Interface mutations in a nanobody designed against a DUF86 domain-containing protein

The target is a bacterial DUF86 domain-containing protein with the sequence: MQLNERDKSYIYDMLTYSNEIIDIIKDENHASFLSNRVKRLAVERLIEIIGEAANHISEEVINKNDDIPWSKIIGLRNKIVHDYGEILTDRIWLIASKSIPELINLLNSKKFI

The binder is a nanobody (VHH), numbered sequentially like the target, and starts as: QVQLVESGGGLVQAGDSLRLSCAASGRTVDDFVMAWFRQAPGKEREFVAAIGFLLETQYYADSVRGRFTISKDNAKNTVNLRMNSLKSEDTAIYYCAALDSSDIDTARDPRYYQYWGQGTQVTVSS

Modelled complex:
Amino acid sequence: MQLNERDKSYIYDMLTYSNEIIDIIKDENHASFLSNRVKRLAVERLIEIIGEAANHISEEVINKNDDIPWSKIIGLRNKIVHDYGEILTDRIWLIASKSIPELINLLNSKKFI
Amino acid sequence: QVQLVESGGGLVQAGDSLRLSCAASGRTVDDFVMAWFRQAPGKEREFVAAIGFLLETQYYADSVRGRFTISKDNAKNTVNLRMNSLKSEDTAIYYCAALDSSDIDTARDPRYYQYWGQGTQVTVSS
Repeated sequence: MQLNERDKSYIYDMLTYSNEIIDIIKDENHASFLSNRVKRLAVERLIEIIGEAANHISEEVINKNDDIPWSKIIGLRNKIVHDYGEILTDRIWLIASKSIPELINLLNSKKFI
Repeated sequence: QVQLVESGGGLVQAGDSLRLSCAASGRTVDDFVMAWFRQAPGKEREFVAAIGFLLETQYYADSVRGRFTISKDNAKNTVNLRMNSLKSEDTAIYYCAALDSSDIDTARDPRYYQYWGQGTQVTVSS
């Protein structure tokens, strides 16, 4: 059975915005990224959008693909905010530079689109 | 400056369960791909399981899939390996390792890992 168009659209969005993060950081390292507030804010927003797209995926797709950590993807933005609401800028870099490539590989391995 | 210390090894009977723990210090386990490798006498060190960065995607050797579960505990800064349905073939020294790389394809190759624990012996008698 193929994915319905709604689930396909959300998967496409997750991949599209993930690749945008890769493009934003491709010429950065940890230090240069931390000092670039514009790129940091853009990546923060893209992480939120990726999580929101994942949150709309149907229960059927989630249950059939339980090897994908859907709850962790949805909750990525929560990893960049401390218990006191402080932004953890090192976490933004870790998500962008390591978790997002992992997500892209994981989604592509499933051949959803 | 990362230190890894394994615990939980011992002597058990085939069919038993055992839980290994790896305590990290210096940096958070979220900074790494964390993995377990094992080495039986006279054999090369082999991949057992790995767990990714913040997404915590889990990877297993075929010989342990369905029997072993890798997890992180961020509050304790540990990575754990729950080993069920143990077989005599699982007898080995188990090593915790950490990899600071975004290339997950290297996670199965011990030569890329930067930090290693001292190992903990697991012995499964028949």

All structures and effects on binding described here are computed, and none has been tested by experiment.

The first candidate carries F53K/Y59F in CDR2, where F53 lies against target K98 and Y59 grazes target E102. It scores far below the starting design, which remains the incumbent. The mutant cannot be placed reliably on the target. A lysine beside target K98 may replace nonpolar packing with charge repulsion, although its effect cannot be separated from that of Y59F.

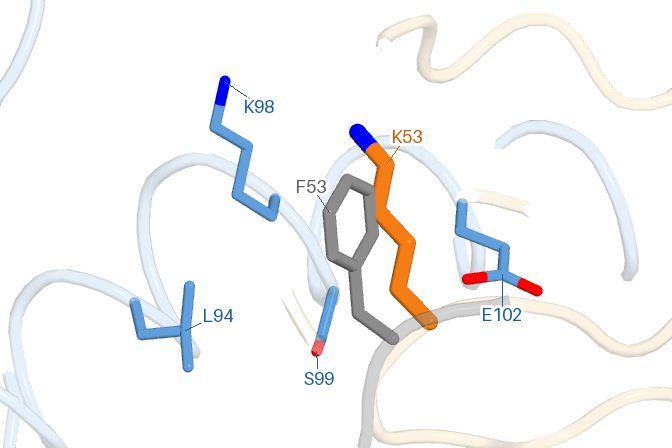
Binder mutation F53K, with the old side chain in gray, the new one in orange and target L94, K98, S99 and E102 in blue. Throughout, dashed lines are the polar contacts of just the one model drawn; the discussion ignores those that don't recur across predictions.

The next candidate is D30V/L55Y. D30 in CDR1 forms a salt bridge with target R91, while L55 in CDR2 sits among target K72, I73, L76, S99, E102 and L103. Computed binding goes down sharply, and no dependable bound arrangement emerges. Valine cannot keep the salt bridge, and tyrosine may be too bulky for the leucine's site, so either mutation could be responsible.

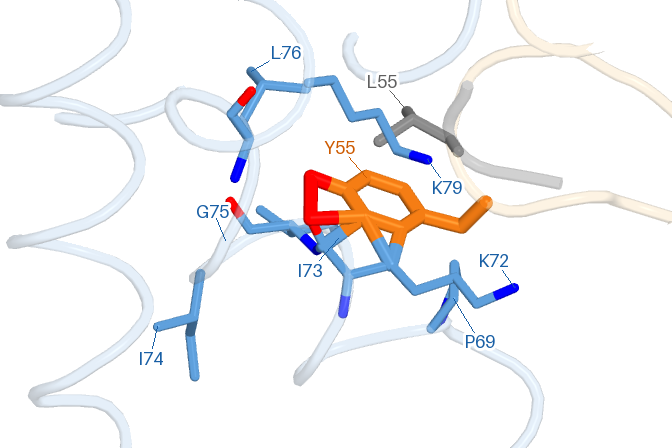
Binder mutation L55Y with target P69, K72, I73, L76 and K79.

In D31E/G52R, the original aspartate hydrogen-bonds through its backbone to target K98, and the glycine only brushes target E102. The candidate scores about level with the incumbent and is not retained. R52 rests against target E102 and forms a salt bridge with it, whereas E31 makes only faint contact with target L94 and K98. The gain and the loss may cancel, or both may be small.

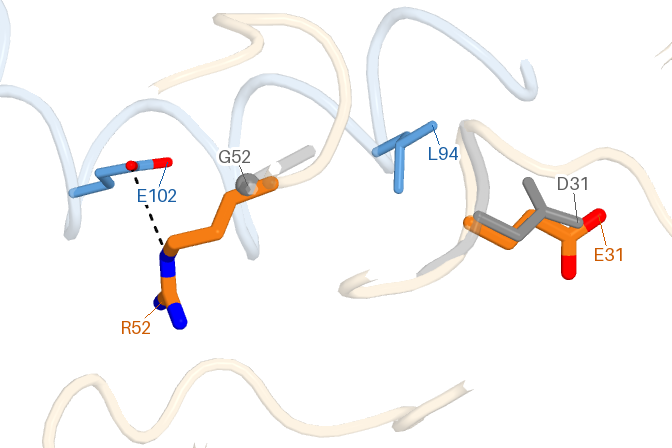
Binder mutations D31E/G52R with target L94 and E102.

E56Q neutralizes a CDR2 glutamate that forms a salt bridge with target K72. Computed binding is essentially unchanged, and the incumbent stays. The glutamine still lies against that lysine, which suggests that the charge pair adds little, as is common where water competes for surface charges.

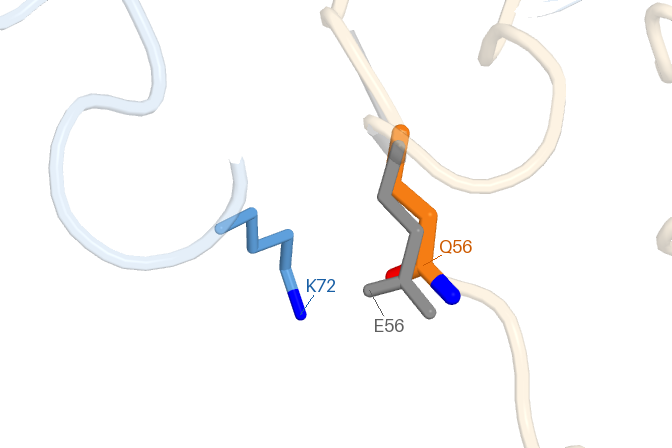
Binder mutation E56Q beside target K72.

F53D puts a short acidic side chain in place of the ring that rests on target K98. The mutation is predicted to destabilize the complex, and the binder's placement becomes uncertain. A complementary charge appears to be no substitute for a broad nonpolar face against the lysine's hydrocarbon chain.

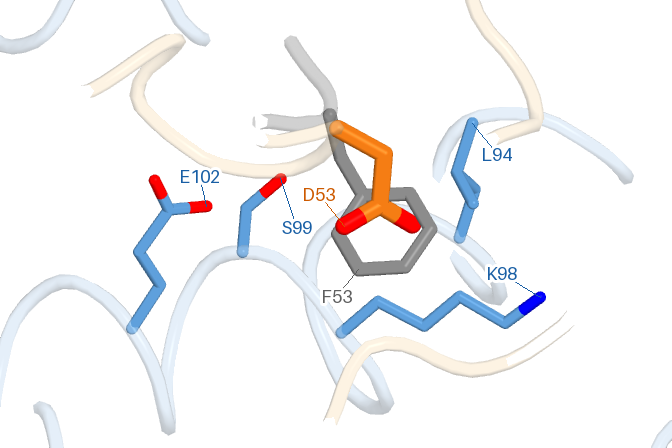
Binder mutation F53D, laid onto the incumbent's pose, with target L94, K98, S99 and E102.

L54W enlarges a CDR2 leucine that contacts target K79, L94 and I95. This candidate scores below the incumbent. Its modeled position is too doubtful for contacts to be assigned, but the indole plausibly needs more room than this patch offers.

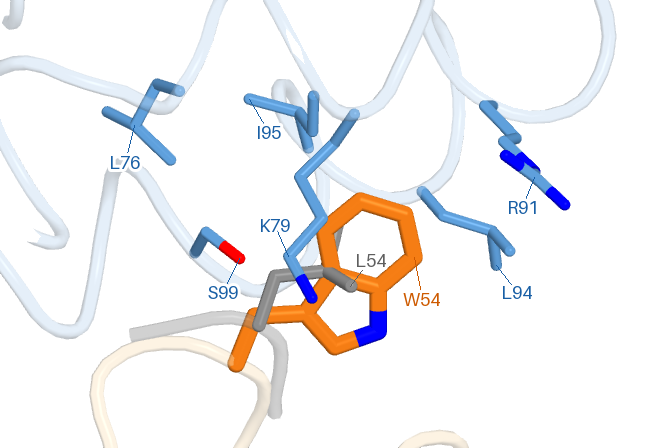
Binder mutation L54W with target L76, K79, R91, L94, I95 and S99.

Y59E places an acid where the tyrosine lightly touches target E102. Computed binding goes down. E59 makes no consistent contact with the target, and nearby binder T57 loses its packing against target L106. Repulsion between the glutamates may disturb this end of CDR2.

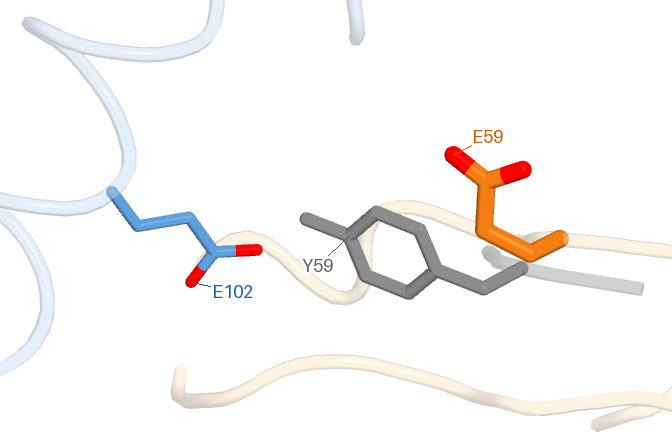
Binder mutation Y59E with target E102.

G52N/L55F adds a side chain to the glycine near target E102 and makes an aromatic residue of the leucine lodged among target I73, L76 and L103. The pair is predicted to destabilize the complex strongly, leaving no trustworthy pose. As with L55Y, a ring may fit the leucine's site poorly, but both candidates contain a second mutation that could share the blame.

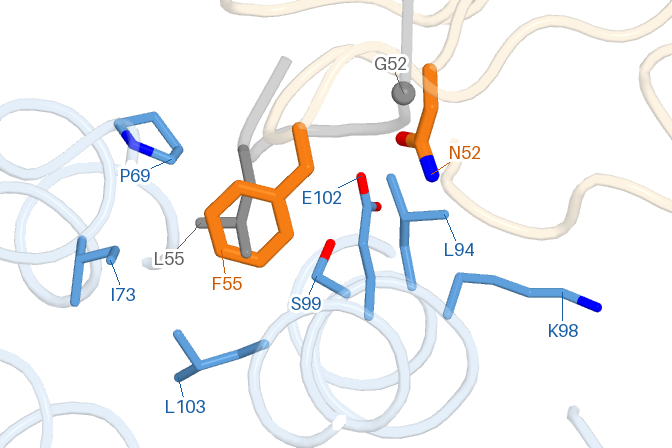
Binder mutations G52N/L55F with target I73, K98, S99, E102 and L103.

F53W/S101Q alters two neighbors of target K98: F53, which leans on it, and S101 in CDR3, which scarcely reaches it. The candidate scores far below the incumbent, and its binding geometry is unresolved. Both replacements are larger and may crowd the lysine, though neither is tested alone.

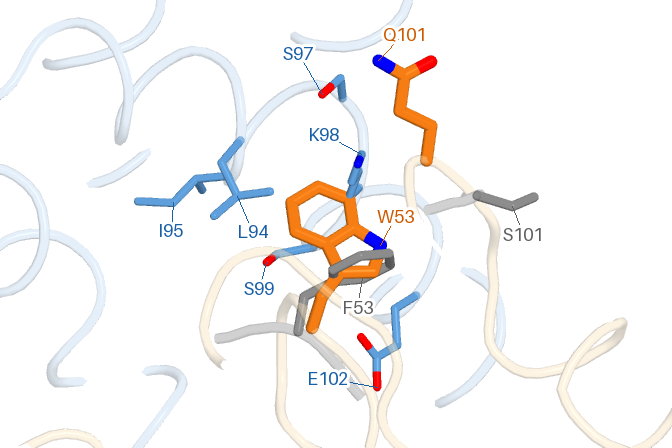
Binder mutations F53W/S101Q, laid onto the incumbent's pose, with target L94, S97, K98 and E102.

F53W/L55Q combines the same enlargement beside target K98 with a polar replacement for the leucine that meets target I73, L76 and L103. Computed binding goes down steeply, and the binder again has no well-defined position. Burying an amide among nonpolar side chains would be costly, although the tryptophan, shared with the preceding candidate, could also account for the decline.

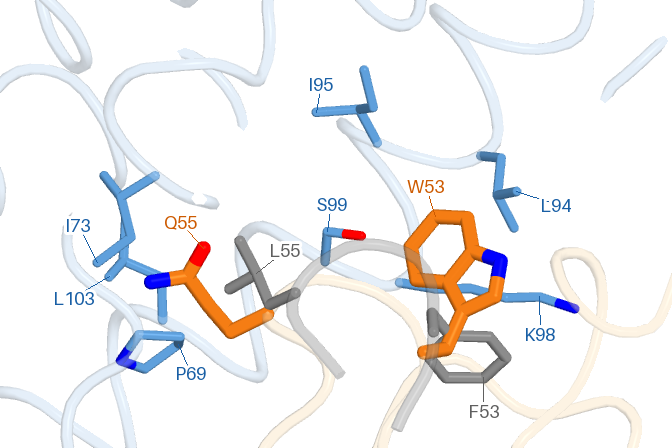
Binder mutations F53W/L55Q, laid onto the incumbent's pose, with target I73, L94, K98, S99 and L103.

F53L exchanges the ring on target K98 for a smaller hydrophobic side chain. The result scores below the incumbent. L53 still contacts that lysine, but binder L55 no longer rests against target K72. Hydrophobicity alone thus seems insufficient, and the particular shape of phenylalanine may help to seat the rest of the loop.

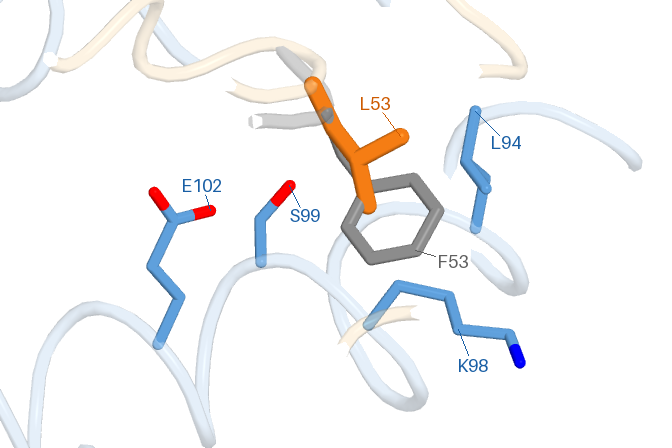
Binder mutation F53L with target L94, K98, S99 and E102.

L54I moves the branch point of the side chain that lies against target K79, L94 and I95. The mutation is predicted to stabilize the complex, and this candidate becomes the incumbent. I54 touches the same target residues, so the contacts alone do not explain the gain. Given the result with tryptophan, the patch may suit a side chain of leucine's size, with isoleucine fitting more closely.

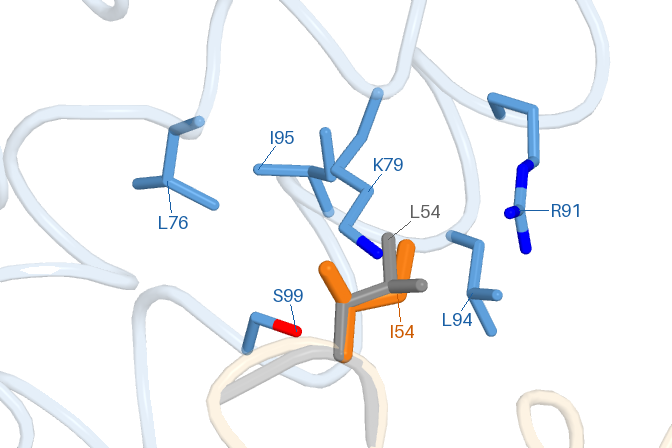
Binder mutation L54I with target L76, K79, R91, L94, I95 and S99.

On the L54I background, I104S changes a CDR3 residue that has no persistent contact with the target. Computed binding goes down. The serine makes no steady contact either, yet binder T57 loses its packing against target L106, and binder D30 gains a salt bridge with target K79. These remote changes suggest that I104 supports the binding loops from within the nanobody.

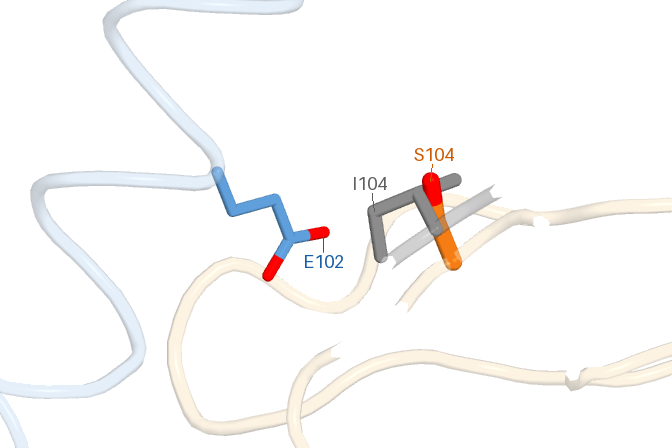
Binder mutation I104S with target E102.

D31G/D100T removes two acidic side chains. In the incumbent, D31 only skims target L94, while D100 in CDR3 forms a salt bridge with target K98. The candidate scores below the incumbent. G31 keeps the marginal contact, but T100 offers the lysine a backbone hydrogen bond instead of a charge, and binder S102 ceases to lie against it. The lost salt bridge is a likely cause, although glycine could also loosen CDR1.

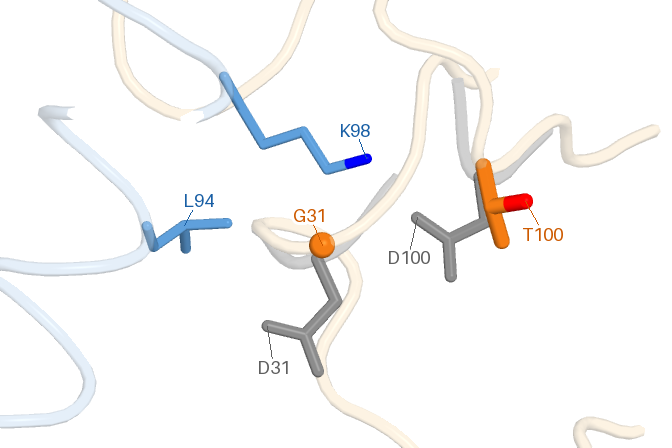
Binder mutations D31G/D100T with target L94 and K98.

Y59T/D100N shortens the residue that grazes target E102 and converts the aspartate paired with target K98 into its amide. Together the mutations are predicted to destabilize the complex. T59 has no stable contact with the target, and N100 makes a hydrogen bond to the lysine in place of the salt bridge. This again points to a role for the negative charge at binder position 100, without excluding a cost from losing Y59.

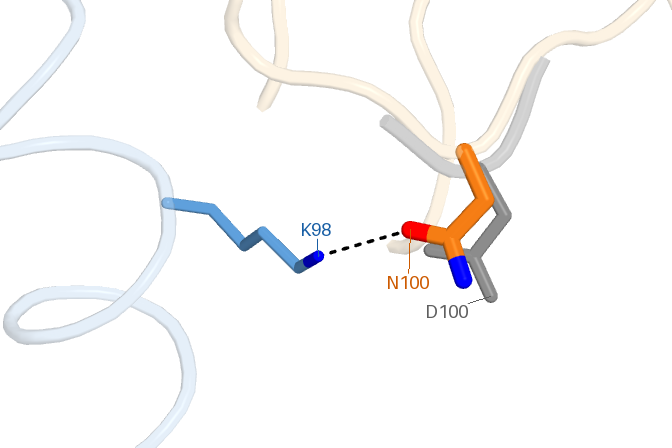
Binder mutation D100N beside target K98.

T57K replaces a CDR2 threonine that hydrogen-bonds to target E102 and lies against target L106. Computed binding goes down. The lysine keeps the contact with target L106 but hydrogen-bonds to the backbone of target D67, and binder S102 loses its packing against target K98. No salt bridge to target E102 forms, so the long, charged side chain may gain too little to repay its placement on a partly nonpolar surface.

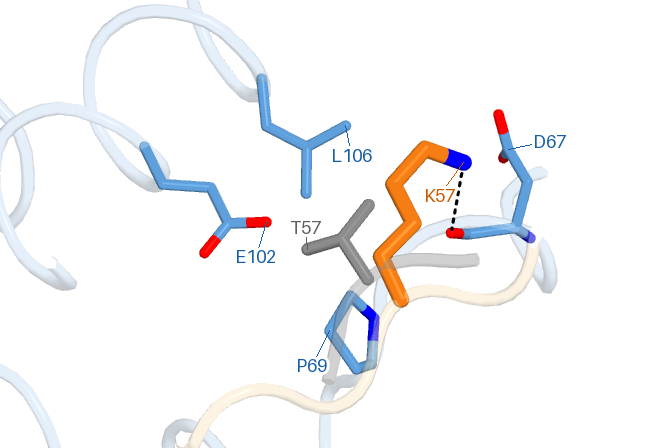
Binder mutation T57K with target D67, P69, E102 and L106.

T57I/D103N changes the same threonine, with its contacts to target E102 and L106, together with a CDR3 aspartate that does not steadily touch the target. The candidate scores above the incumbent and replaces it, so both mutations are carried forward. I57 gives up the hydrogen bond and nestles against target P69, E102 and L106, while binder F53 gains contact with target E102. Broader nonpolar packing is the likely explanation, but an indirect contribution from binder N103, which remains outside the interface, cannot be ruled out.

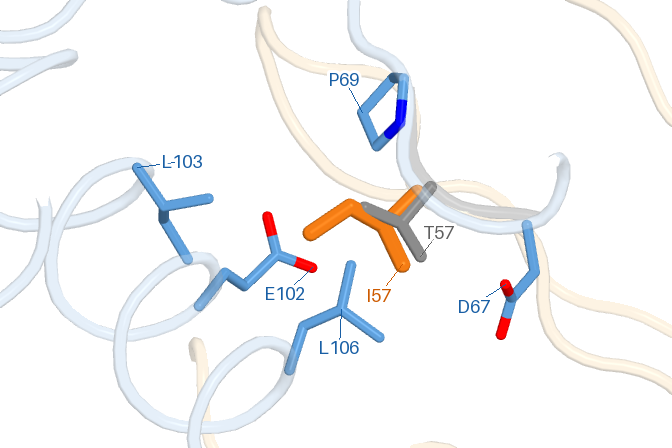
Binder mutation T57I with target D67, P69, E102, L103 and L106.

I57T/S102E restores threonine where I57 meets target P69, E102 and L106, and introduces an acid where binder S102 rests on target K98. It scores far below the incumbent. The binder shifts on the target, with T57 again hydrogen-bonded to target E102 and the new glutamate against target L94 and the like-charged D90. Binder D30 trades its salt bridge with target R91 for one with target K72, and binder F53 loses its packing against target K98 and moves its backbone hydrogen bond from target E102 to K79. Charge repulsion, added bulk and the loss of isoleucine may all contribute.

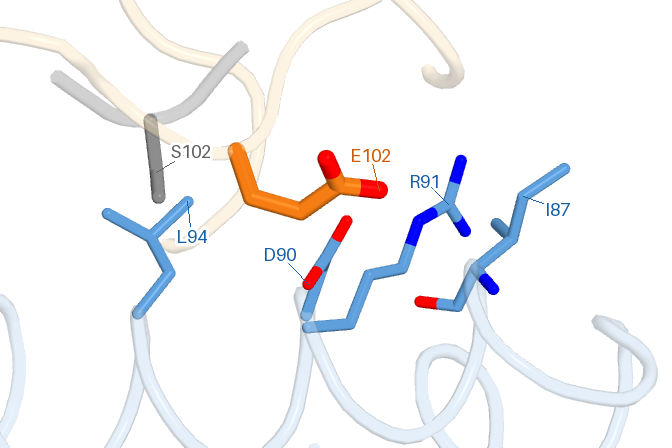
Binder mutation S102E, with the incumbent laid onto the new pose, near target I87, D90, R91 and L94.

The best design overall carries L54I/T57I/D103N and scores far above the starting design, with an interface predicted at moderate confidence. Its sequence is: QVQLVESGGGLVQAGDSLRLSCAASGRTVDDFVMAWFRQAPGKEREFVAAIGFILEIQYYADSVRGRFTISKDNAKNTVNLRMNSLKSEDTAIYYCAALDSSNIDTARDPRYYQYWGQGTQVTVSS

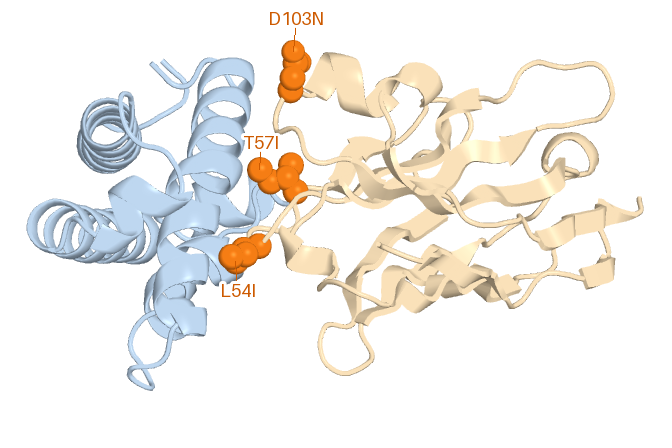
The final complex, with the target in pale blue, the binder in pale orange and the side chains of L54I/T57I/D103N as orange spheres.

The predictions favor a binder that presents a closely fitted, hydrophobic CDR2 to this mostly helical site. Phenylalanine is preferred at position 53, against target K98 and E102, and isoleucine at 54, against target K79, R91, L94 and I95. Leucine at 55 fills the site lined by target I73, L76 and L103, and isoleucine at 57 covers target P69 and L106, although the evidence for these two choices comes mainly from paired mutations. Around this core, the favored design keeps acidic partners for the target's basic residues. Binder D100 appears to need its charge for target K98, D30 pairs with target R91 but is not tested alone, and E56 can meet target K72 about equally well as glutamine.

The predictions also favor keeping binder Y59, which hydrogen-bonds to target E102 in the final model, and binder I104, despite its lack of direct contact. They argue against a charged or smaller residue at binder position 53, tryptophan at 54, lysine at 57 and glutamate at 59. More tentatively, they disfavor tryptophan at 53, aromatic or polar residues at 55, a neutral residue at 100 and glutamate in place of the small serine at 102.